# Substitutions in a nanobody against a LuxR-related regulator

The target is a LuxR C-terminal-related transcriptional regulator from Streptomyces.

Target sequence, possibly one domain of the protein: MTGPGRPRLGERRRGGRGAGRGRDAEAALSRIEELTLAERDVLRLLGTGLSNAEIAGQLYLSAGTVKAHISRTLTRTGCANRVQAAVLAHDVGLLNDR

Starting nanobody, numbered sequentially rather than by an antibody scheme: EVQLVESGGGQVETGGSLRLSCQASGSLSSFRIVAWFRQRPGKEREFVATIFIGDGFTTYGSSVKGRFTISRDNAKSTVYLQMNSLKPEDTAVYYCYARGGRTRSWGQGTQVTVSS

Computed backbone of the complex, before any changes:
């Protein structure tokens, strides 16, 4: 048996057909539920377009720590880059908190 | 399997308010996230609001921010959606959704109708 990464249409959730905001948001919530509080804060701040230095300042972290958190956040959420992370943050409403 | 039961839907005039409830059959602490979604007539289901159970952090869809508030009462195993300043475009079936660990559950939905 090969690993869990093999895609097959018949093994997908049947009710989740096609593109849609609710389906995208449901999938997005699954990608963020395991994030640490720090990683969630980083994802939110990436979504606002802040630089690493600005994020470090707001979270009271060093620049090196912020880079590490960004890297882990991108990896854990499956985002290839900051633009995808910003889209994810928007889809789950992180940019509209408070 | 944890069951989610929504209540509080109904008909209200534009500018009015409603509070929806989502009661879980087990403790909310078994979840990481509880959210509200809605499905407007002829549209796909869309995100409304989320609460993170661990720290109470909340997020909102842009169309409802400032008007809707998600909250919880852990003792009652219930998540609420307070909906103020309602508009006809808020007319929808509202669904409670919860996930965390090995659990993923949808409620049955409750109808909200906002008349002009």
């Amino acid at each position: 048996m090969t690993g869990p990464g093999r895609p097959r249409l018949g093994e997908r959730r049947r009710g989740g057909r096609g593109a849609g905001r609710g389906r995208d948001a449901e999938a997005a919530l699954s990608r963020i539920e395991e994030l640490t509080l720090a990683e969630r804060d980083v994802l939110r701040l990436l979504g606002t377009g802040l630089s690493n230095a600005e994020i470090a300042g707001q979270l009271y972290l060093s620049a090196g720590t912020v880079k590490a958190h960004i890297s882990r956040t991108l990896t854990r959420t499956g985002c290839a880059n900051r633009v995808q992370a910003a889209v994810l943050a928007h889809d789950v409403g992180l940019l509209n908190d408070r | 399997e944890v069951q989610l039961v929504e209540s509080g839907g109904g008909q209200v005039e534009t500018g009015g308010s409603l509070r929806l409830s989502c009661q879980a059959s087990g403790s909310l602490s078994s979840f990481r996230i509880v959210a509200w979604f809605r499905q407007r007539p002829g549209k796909e289901r869309e995100f409304v609001a989320t609460i993170f159970i661990g720290d109470g952090f909340t997020t909102y869809g842009s169309s409802v921010k400032g008007r809707f508030t998600i909250s919880r009462d852990n003792a009652k195993s219930t998540v609420y959606l307070q909906m103020n300043s309602l508009k006809p475009e808020d007319t929808a079936v509202y669904y409670c959704y919860a996930r965390g660990g090995r659990t993923r559950s949808w409620g049955q939905g409750t109808q909200v109708t906002v008349s002009s």

All structures and binding effects here are computed, not measured, and would need confirming by experiment.

## Step 1: R32N and T50Y

The binder's R32, in CDR1, touches the target's E33 and forms a salt bridge with E34. Its T50, in CDR2, rests on the target's L29. Is the R32N, T50Y variant likely to gain or lose affinity?

It is likely to lose affinity, so the starting design remains the baseline. N32 keeps E33 and hydrogen-bonds to E34. Y50 reaches the target's L29, I32 and V92 and takes over the binder's T59 hydrogen bond to the V92 backbone. The binder's I33 and F47 also lose contacts, suggesting that the ring crowds its neighbors, though the two substitutions are not separated.

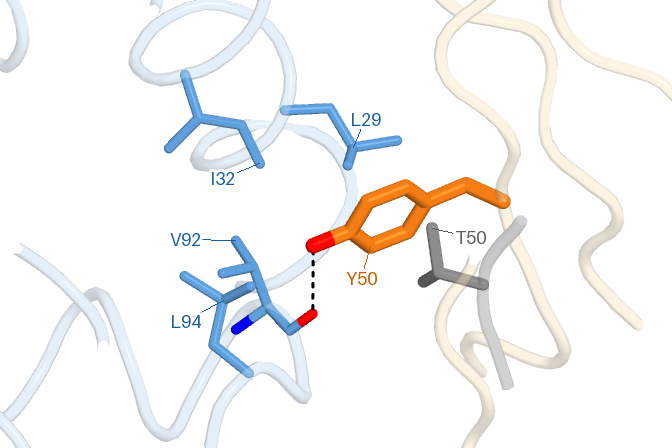
T50Y near the target's L29, I32, V92 and L94, with the old side chain gray, the new one orange and target residues blue. Here and below, any dashes link polar atoms that lie close in one sampled model; the description keeps to bonds found in a majority of the models.

## Step 2: R32S

This substitution alone removes the arginine that meets the target's E33 and E34. Is the R32S version a better binder than the baseline?

No, they are predicted to be on par, and the baseline stays. S32 only grazes the two glutamates, while the binder's Y60 gains a backbone-to-backbone hydrogen bond with the target's N96. The salt bridge seems dispensable, which casts suspicion on T50Y in step 1.

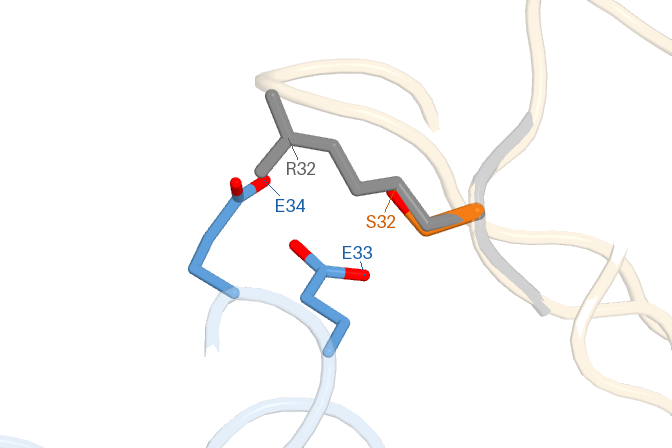
R32S beside the target's E33 and E34, with the old binder overlaid on the new pose.

## Step 3: D55I, T59R and Y97P

In CDR2, D55 touches the target's L37 and pairs with R40, while T59 hydrogen-bonds to the target's V92 backbone and contacts G93 and L94. In CDR3, Y97 lies against the target's E26 and L29. Do these substitutions hurt binding?

Yes, predicted binding suffers badly, and they are dropped. The variant cannot be placed reliably. Losing the charge pair, crowding position 59 or putting proline in a strand could each contribute.

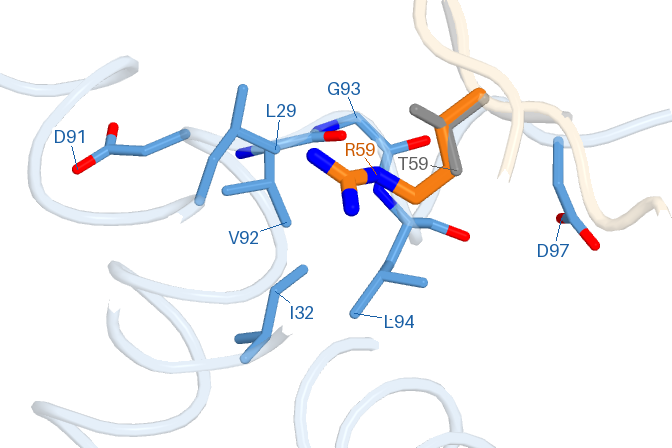
T59R overlaid on the earlier pose, near the target's L29, I32, V92, G93 and L94.

## Step 4: R99A, G100S and R104H

All three lie in CDR3. R99 runs along the target's L29 and S30 to a salt bridge with E33, G100 skims E33, and R104 pairs with the target's E26. Does this set cost us anything in binding?

Yes, a great deal of predicted binding is lost, and the baseline stands. No dependable pose emerges. Removing two positive charges that face an acidic helix is a plausible cause.

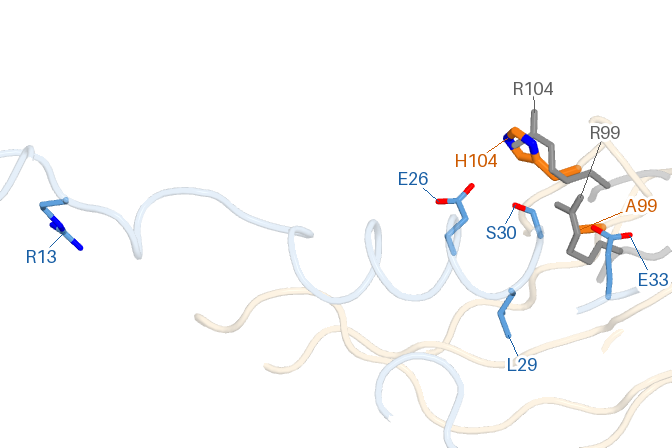
R99A and R104H with the target's R13, E26, L29, S30 and E33.

## Step 5: R99N

Here only R99 changes, the residue spanning the target's L29, S30 and E33. Would R99N disrupt binding?

Yes, severe disruption is predicted, with no trustworthy pose, so arginine stays. Asparagine is short and neutral, and probably supplies neither the packing along the helix nor the charge for E33. Losing R99 could likewise be enough to explain step 4.

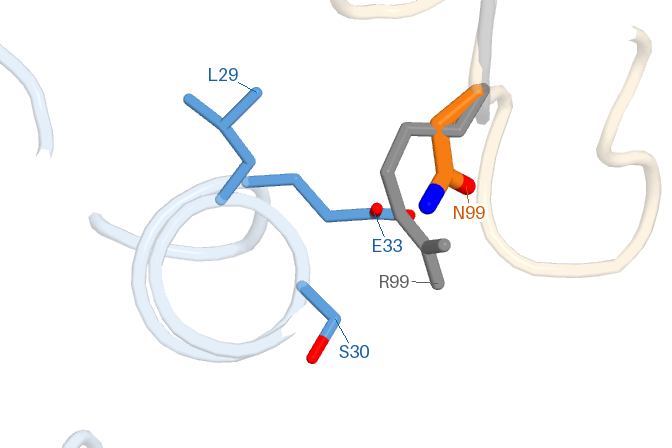
R99N overlaid on the earlier pose, beside the target's L29, S30 and E33.

## Step 6: Y97S

The binder's Y97 ring covers the target's E26 and L29. Can we order Y97S without worrying about losing binding?

No, binding likely drops, and tyrosine is kept. S97 makes no lasting contact and the pose shifts. The binder's R99 gains a salt bridge with the target's E34, but framework residues F37 and F47 lose the target's G22 and V92, respectively. The ring probably helps seat the binder on the helix.

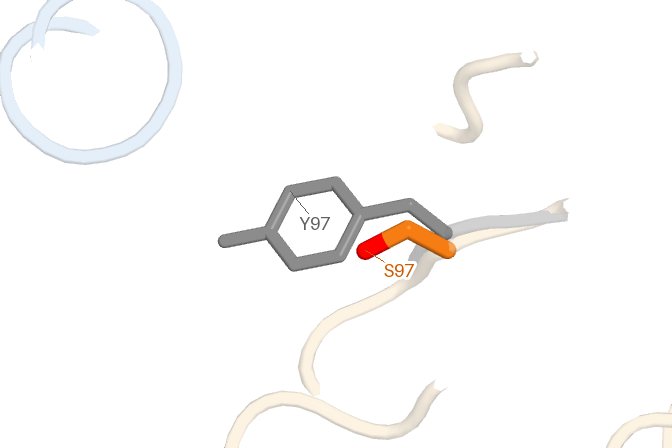
Y97S with the old binder overlaid on the new pose and no target residue near enough to draw.

## Step 7: D55F, Y97G and G100H

D55 meets the target's L37 and R40, Y97 meets E26 and L29, and G100 lies at the edge of E33. Is affinity likely to rise or fall with these three substitutions?

It is likely to fall steeply, so none is kept. With no credible pose, the cause is uncertain, but glycine removes the ring that step 6 favors, and phenylalanine cannot form a salt bridge with R40.

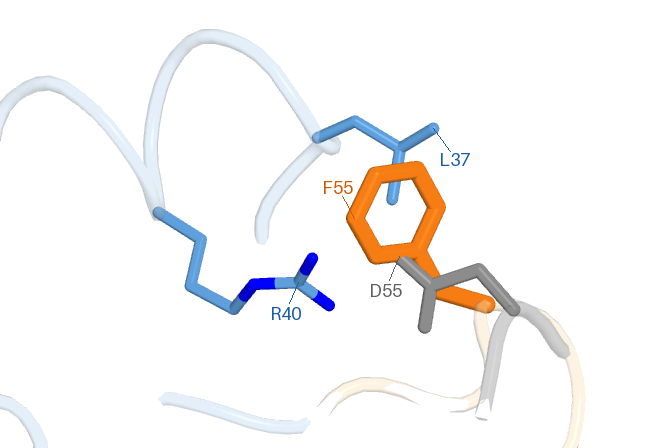
D55F overlaid on the earlier pose, near the target's L37 and R40.

## Step 8: T59F

The binder's T59 sits by the target's G93 and L94 and hydrogen-bonds to the V92 backbone. Does T59F make a better binder than the baseline?

No, it is predicted to be a poorer binder, and threonine stays. F59 touches the target's L29, I32, V92, G93 and L94, but it has no hydroxyl for the hydrogen bond, and the binder's F47 loses V92. A small polar fit seems worth more here than broader hydrophobic contact.

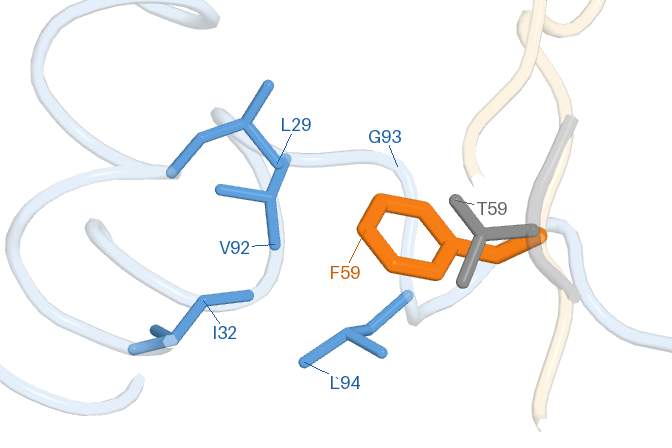
T59F among the target's L29, I32, V92, G93 and L94, with the old binder overlaid on the new pose.

## Step 9: D55N

Asparagine is nearly the same shape as D55, which touches the target's L37 and pairs with R40. Does D55N hurt binding?

Yes, it hurts predicted binding and is set aside. N55 still touches L37, but the salt bridge is gone. Because size hardly changes, the negative charge is probably what matters.

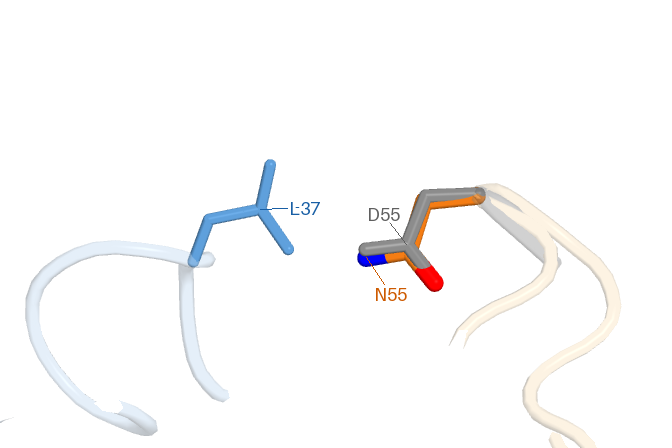
D55N beside the target's L37, with the old binder overlaid on the new pose.

## Step 10: T59W and G101T

T59 holds the target's V92 backbone next to G93 and L94, and G101, in CDR3, brushes the target's E33. Is there a binding cost to this pair?

Yes, the predicted cost is large, and the baseline is unchanged. No reliable pose is found. Tryptophan is bulkier than the phenylalanine of step 8, making it the likelier cause, though it is not tested alone.

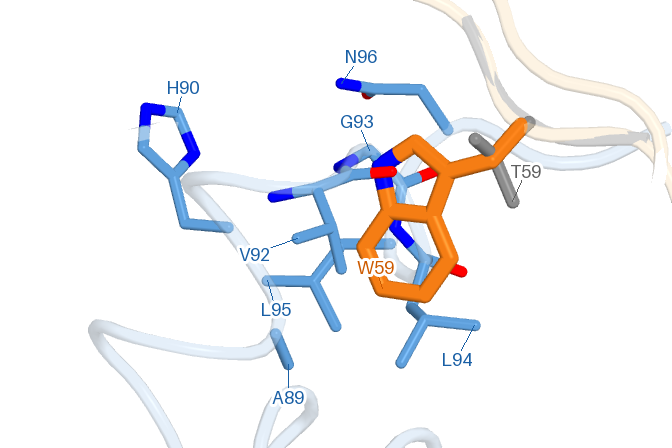
T59W overlaid on the earlier pose, near the target's H90, V92, G93, L94 and N96.

## Step 11: L28I and R102K

Neither L28 in CDR1 nor R102 in CDR3 touches the target consistently. Would these conservative substitutions disrupt binding?

No, they are predicted to enhance it, and both enter the baseline. Neither new residue makes a stable contact. The binder's Y60 gains a backbone-to-backbone hydrogen bond with the target's N96, but that also appears in step 2 without benefit, so the contacts do not explain the gain.

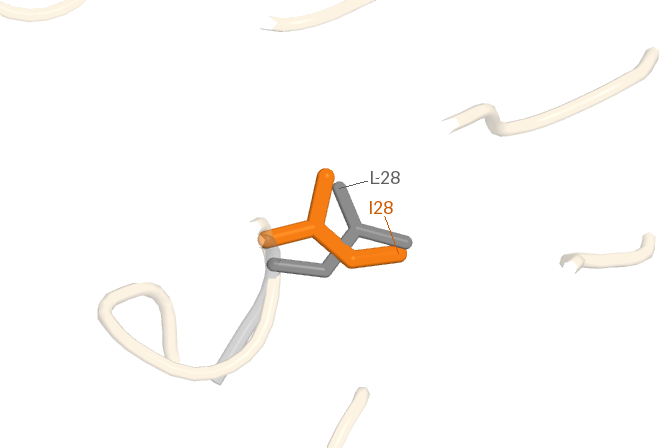
L28I with the old binder overlaid on the new pose and no target residue near enough to draw.

## Step 12: D55R

This substitution reverses the charge of D55, which lies by the target's L37 and pairs with R40. Can we order D55R without risking binding?

No, binding likely drops, so aspartate stays. R55 keeps L37 but loses the salt bridge, and a new hydrogen bond from the binder's Y97 to the target's E26 does not compensate. As in step 9, R40 appears to need an acidic partner.

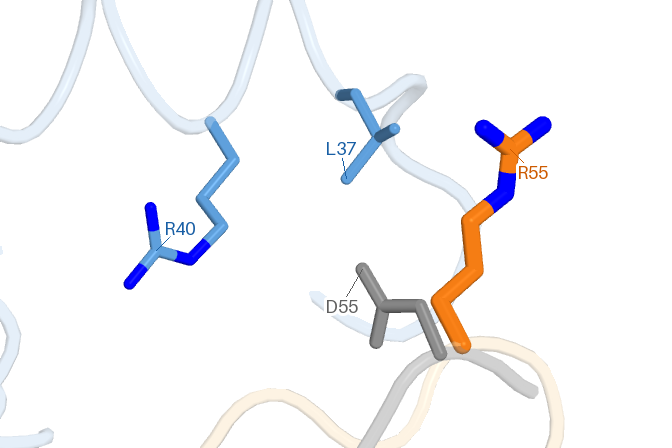
D55R beside the target's L37 and R40.

## Step 13: F57W

The binder's F57, in CDR2, rests against the target's R40, L94 and D97. Is F57W likely to gain or lose affinity?

It is likely to gain affinity, and W57 joins the baseline. Tryptophan keeps those contacts, adds the target's L37 and D41, and hydrogen-bonds to the target's D97. The larger ring probably fills available room, and its NH suits a partly polar surface.

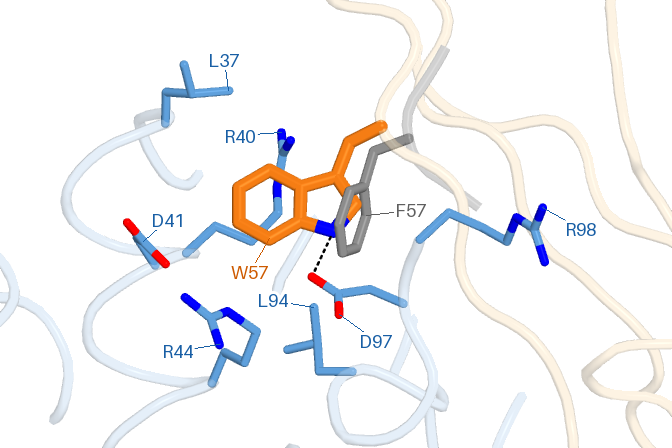
F57W among the target's L37, R40, D41, R44, L94, D97 and R98.

## Step 14: F31L, G100R and G101T

F31, in CDR1, has no persistent target contact. G100 skims the target's E33, and the G101 backbone now hydrogen-bonds to that glutamate. Is this version a better binder than the baseline?

Yes, it is predicted to be better, and all three are carried forward. L31 stays clear of the target, R100 grazes E33, and T101 grazes E33 and E34. The binder's K102 backbone now bonds to E33, its W57 reaches the target's R44, and its R32 loses E34. Extra positive charge near the glutamates may help, but no single substitution can be credited.

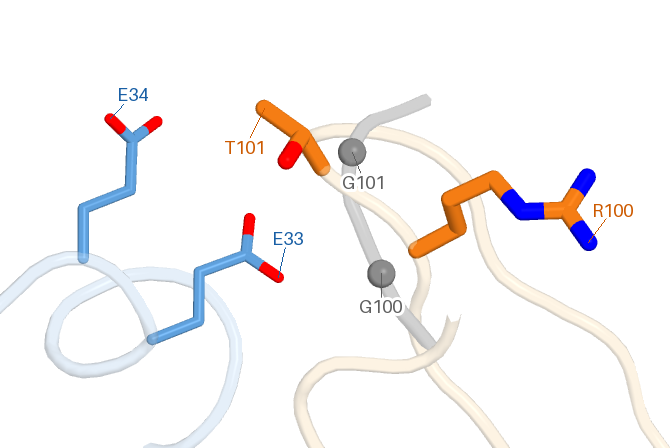
G101T and G100R near the target's E33 and E34.

## Step 15: T50V, Y97R and R99K

The binder's T50, Y97 and R99 all touch the target's L29. Y97 also covers E26, while R99 contacts S30 and pairs with E33. Does this combination hurt binding?

Yes, predicted binding is far weaker, and it is discarded. V50 keeps L29, R97 forms salt bridges with E26 and E33, and K99 pairs with E34. However, neither R97 nor K99 covers L29, the pose shifts, and the binder's F37 and R45 lose the target's G22. New charge pairs apparently cannot replace the original packing.

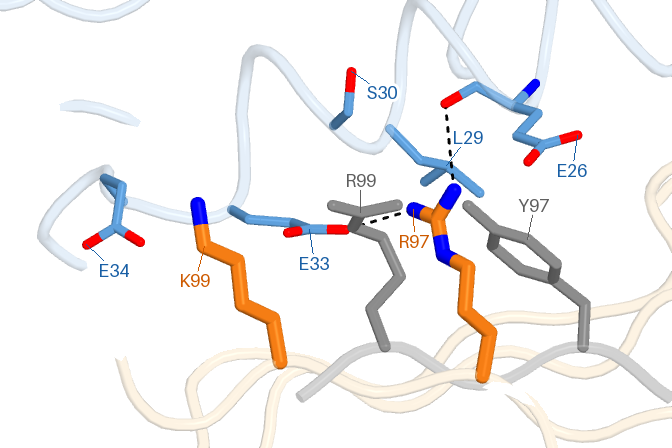
R99K and Y97R with the target's E26, L29, S30, E33 and E34.

## Step 16: R32G, D55P and Y97W

R32 now touches only the target's E33. D55 meets the target's L37 and R40, and Y97 meets E26 and L29. Do these substitutions cost us any binding?

Yes, a heavy loss is predicted, with no convincing pose, so the baseline holds. Proline removes the acid and constrains CDR2, which may be enough. Whether tryptophan alone would fit at 97 remains open.

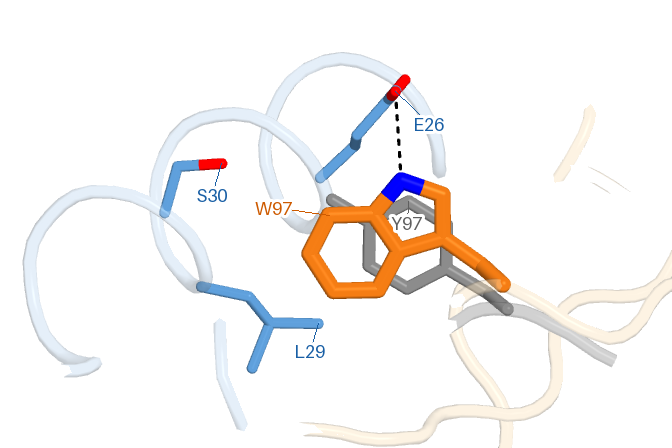
Y97W beside the target's E26, L29 and S30.

## Step 17: W57F

The binder's W57 now spans the target's L37, R40, D41, R44 and L94. Would returning to phenylalanine disrupt binding?

Yes, binding is predicted to weaken, so tryptophan stays. F57 reaches only the target's R40 and D97. This mirrors step 13 and supports the idea that the broader ring is responsible.

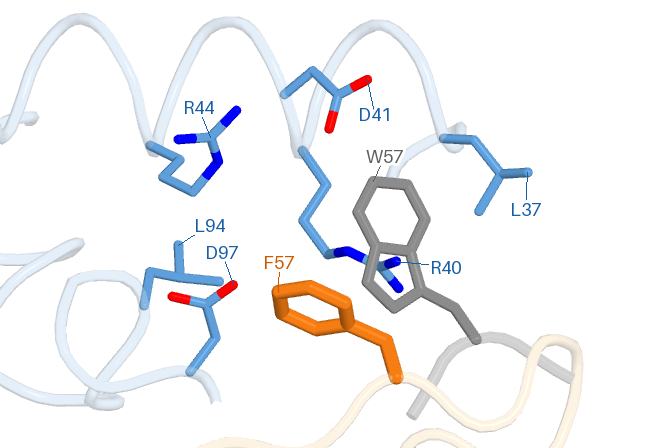
W57F among the target's L37, R40, D41, R44, L94 and D97.

## Step 18: T101R

The binder's T101 makes only glancing contact with the target's E33 and E34. Can we order T101R without fear of losing binding?

Yes, binding is expected to hold steady, though without a gain the baseline keeps threonine. The binder's R101 and R32 both form salt bridges with E34, while R32 leaves E33. As in step 2, pairing with E34 seems to matter little.

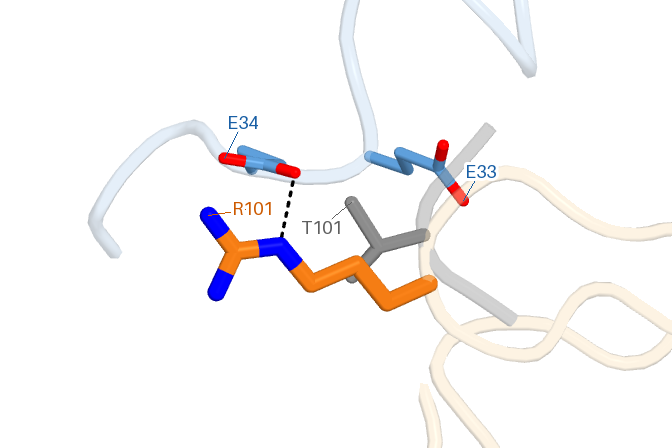
T101R beside the target's E33 and E34.

## Step 19: D55F and T101V

D55 contacts the target's L37 and pairs with R40, and T101 brushes the target's E33 and E34. Is this variant likely to gain or lose affinity?

It is likely to lose a great deal, and is not adopted. F55 keeps L37 but not the salt bridge, V101 makes no lasting contact, and the binder's R32 loses E33. The missing acid fits steps 9 and 12, although T101V may add to the loss.

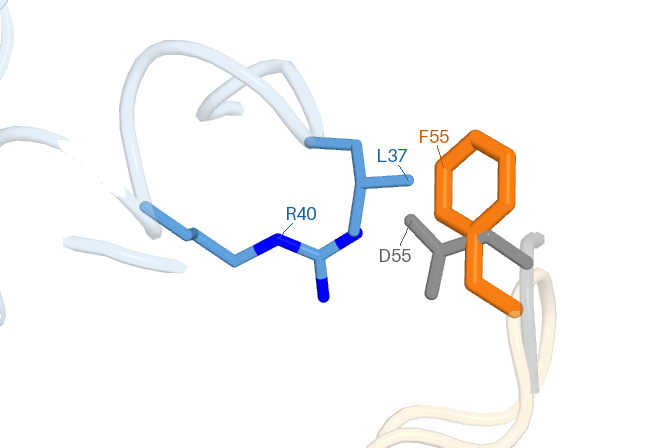
D55F beside the target's L37 and R40.

## The resulting design

The best design comes from step 14 and carries L28I, F31L, F57W, G100R, G101T and R102K. It is predicted to bind far better than the start, with a confidently modelled interface.

Final sequence: EVQLVESGGGQVETGGSLRLSCQASGSISSLRIVAWFRQRPGKEREFVATIFIGDGWTTYGSSVKGRFTISRDNAKSTVYLQMNSLKPEDTAVYYCYARRTKTRSWGQGTQVTVSS

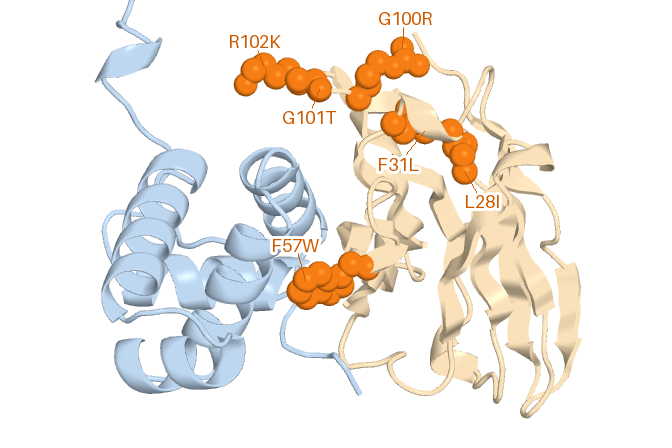
The final complex, with the target pale blue, the binder pale orange and the side chains that differ from the start as orange spheres.

## What this target wants from a binder

Along the target's helix from G22 to E33, the predictions favor packing around L29 flanked by positive charge. The binder's Y97 supplies a ring, and R99 supplies both reach and a salt bridge to E33. The binder's I33, F37, F47 and W106, and the R104 pairing with the target's E26, also line this face, though none is tested alone.

Around the target's R40, they favor an acid at binder position 55 and tryptophan at 57. By the target's V92, they favor a small hydrogen-bonding residue at 59, and probably a small one at 50. Positions 32 and 101 are more tolerant.

The predictions argue against removing the charge at 55, shrinking 97 or 99, and adding bulk at 59. Additional contacts bring no predicted benefit where they displace the existing fit.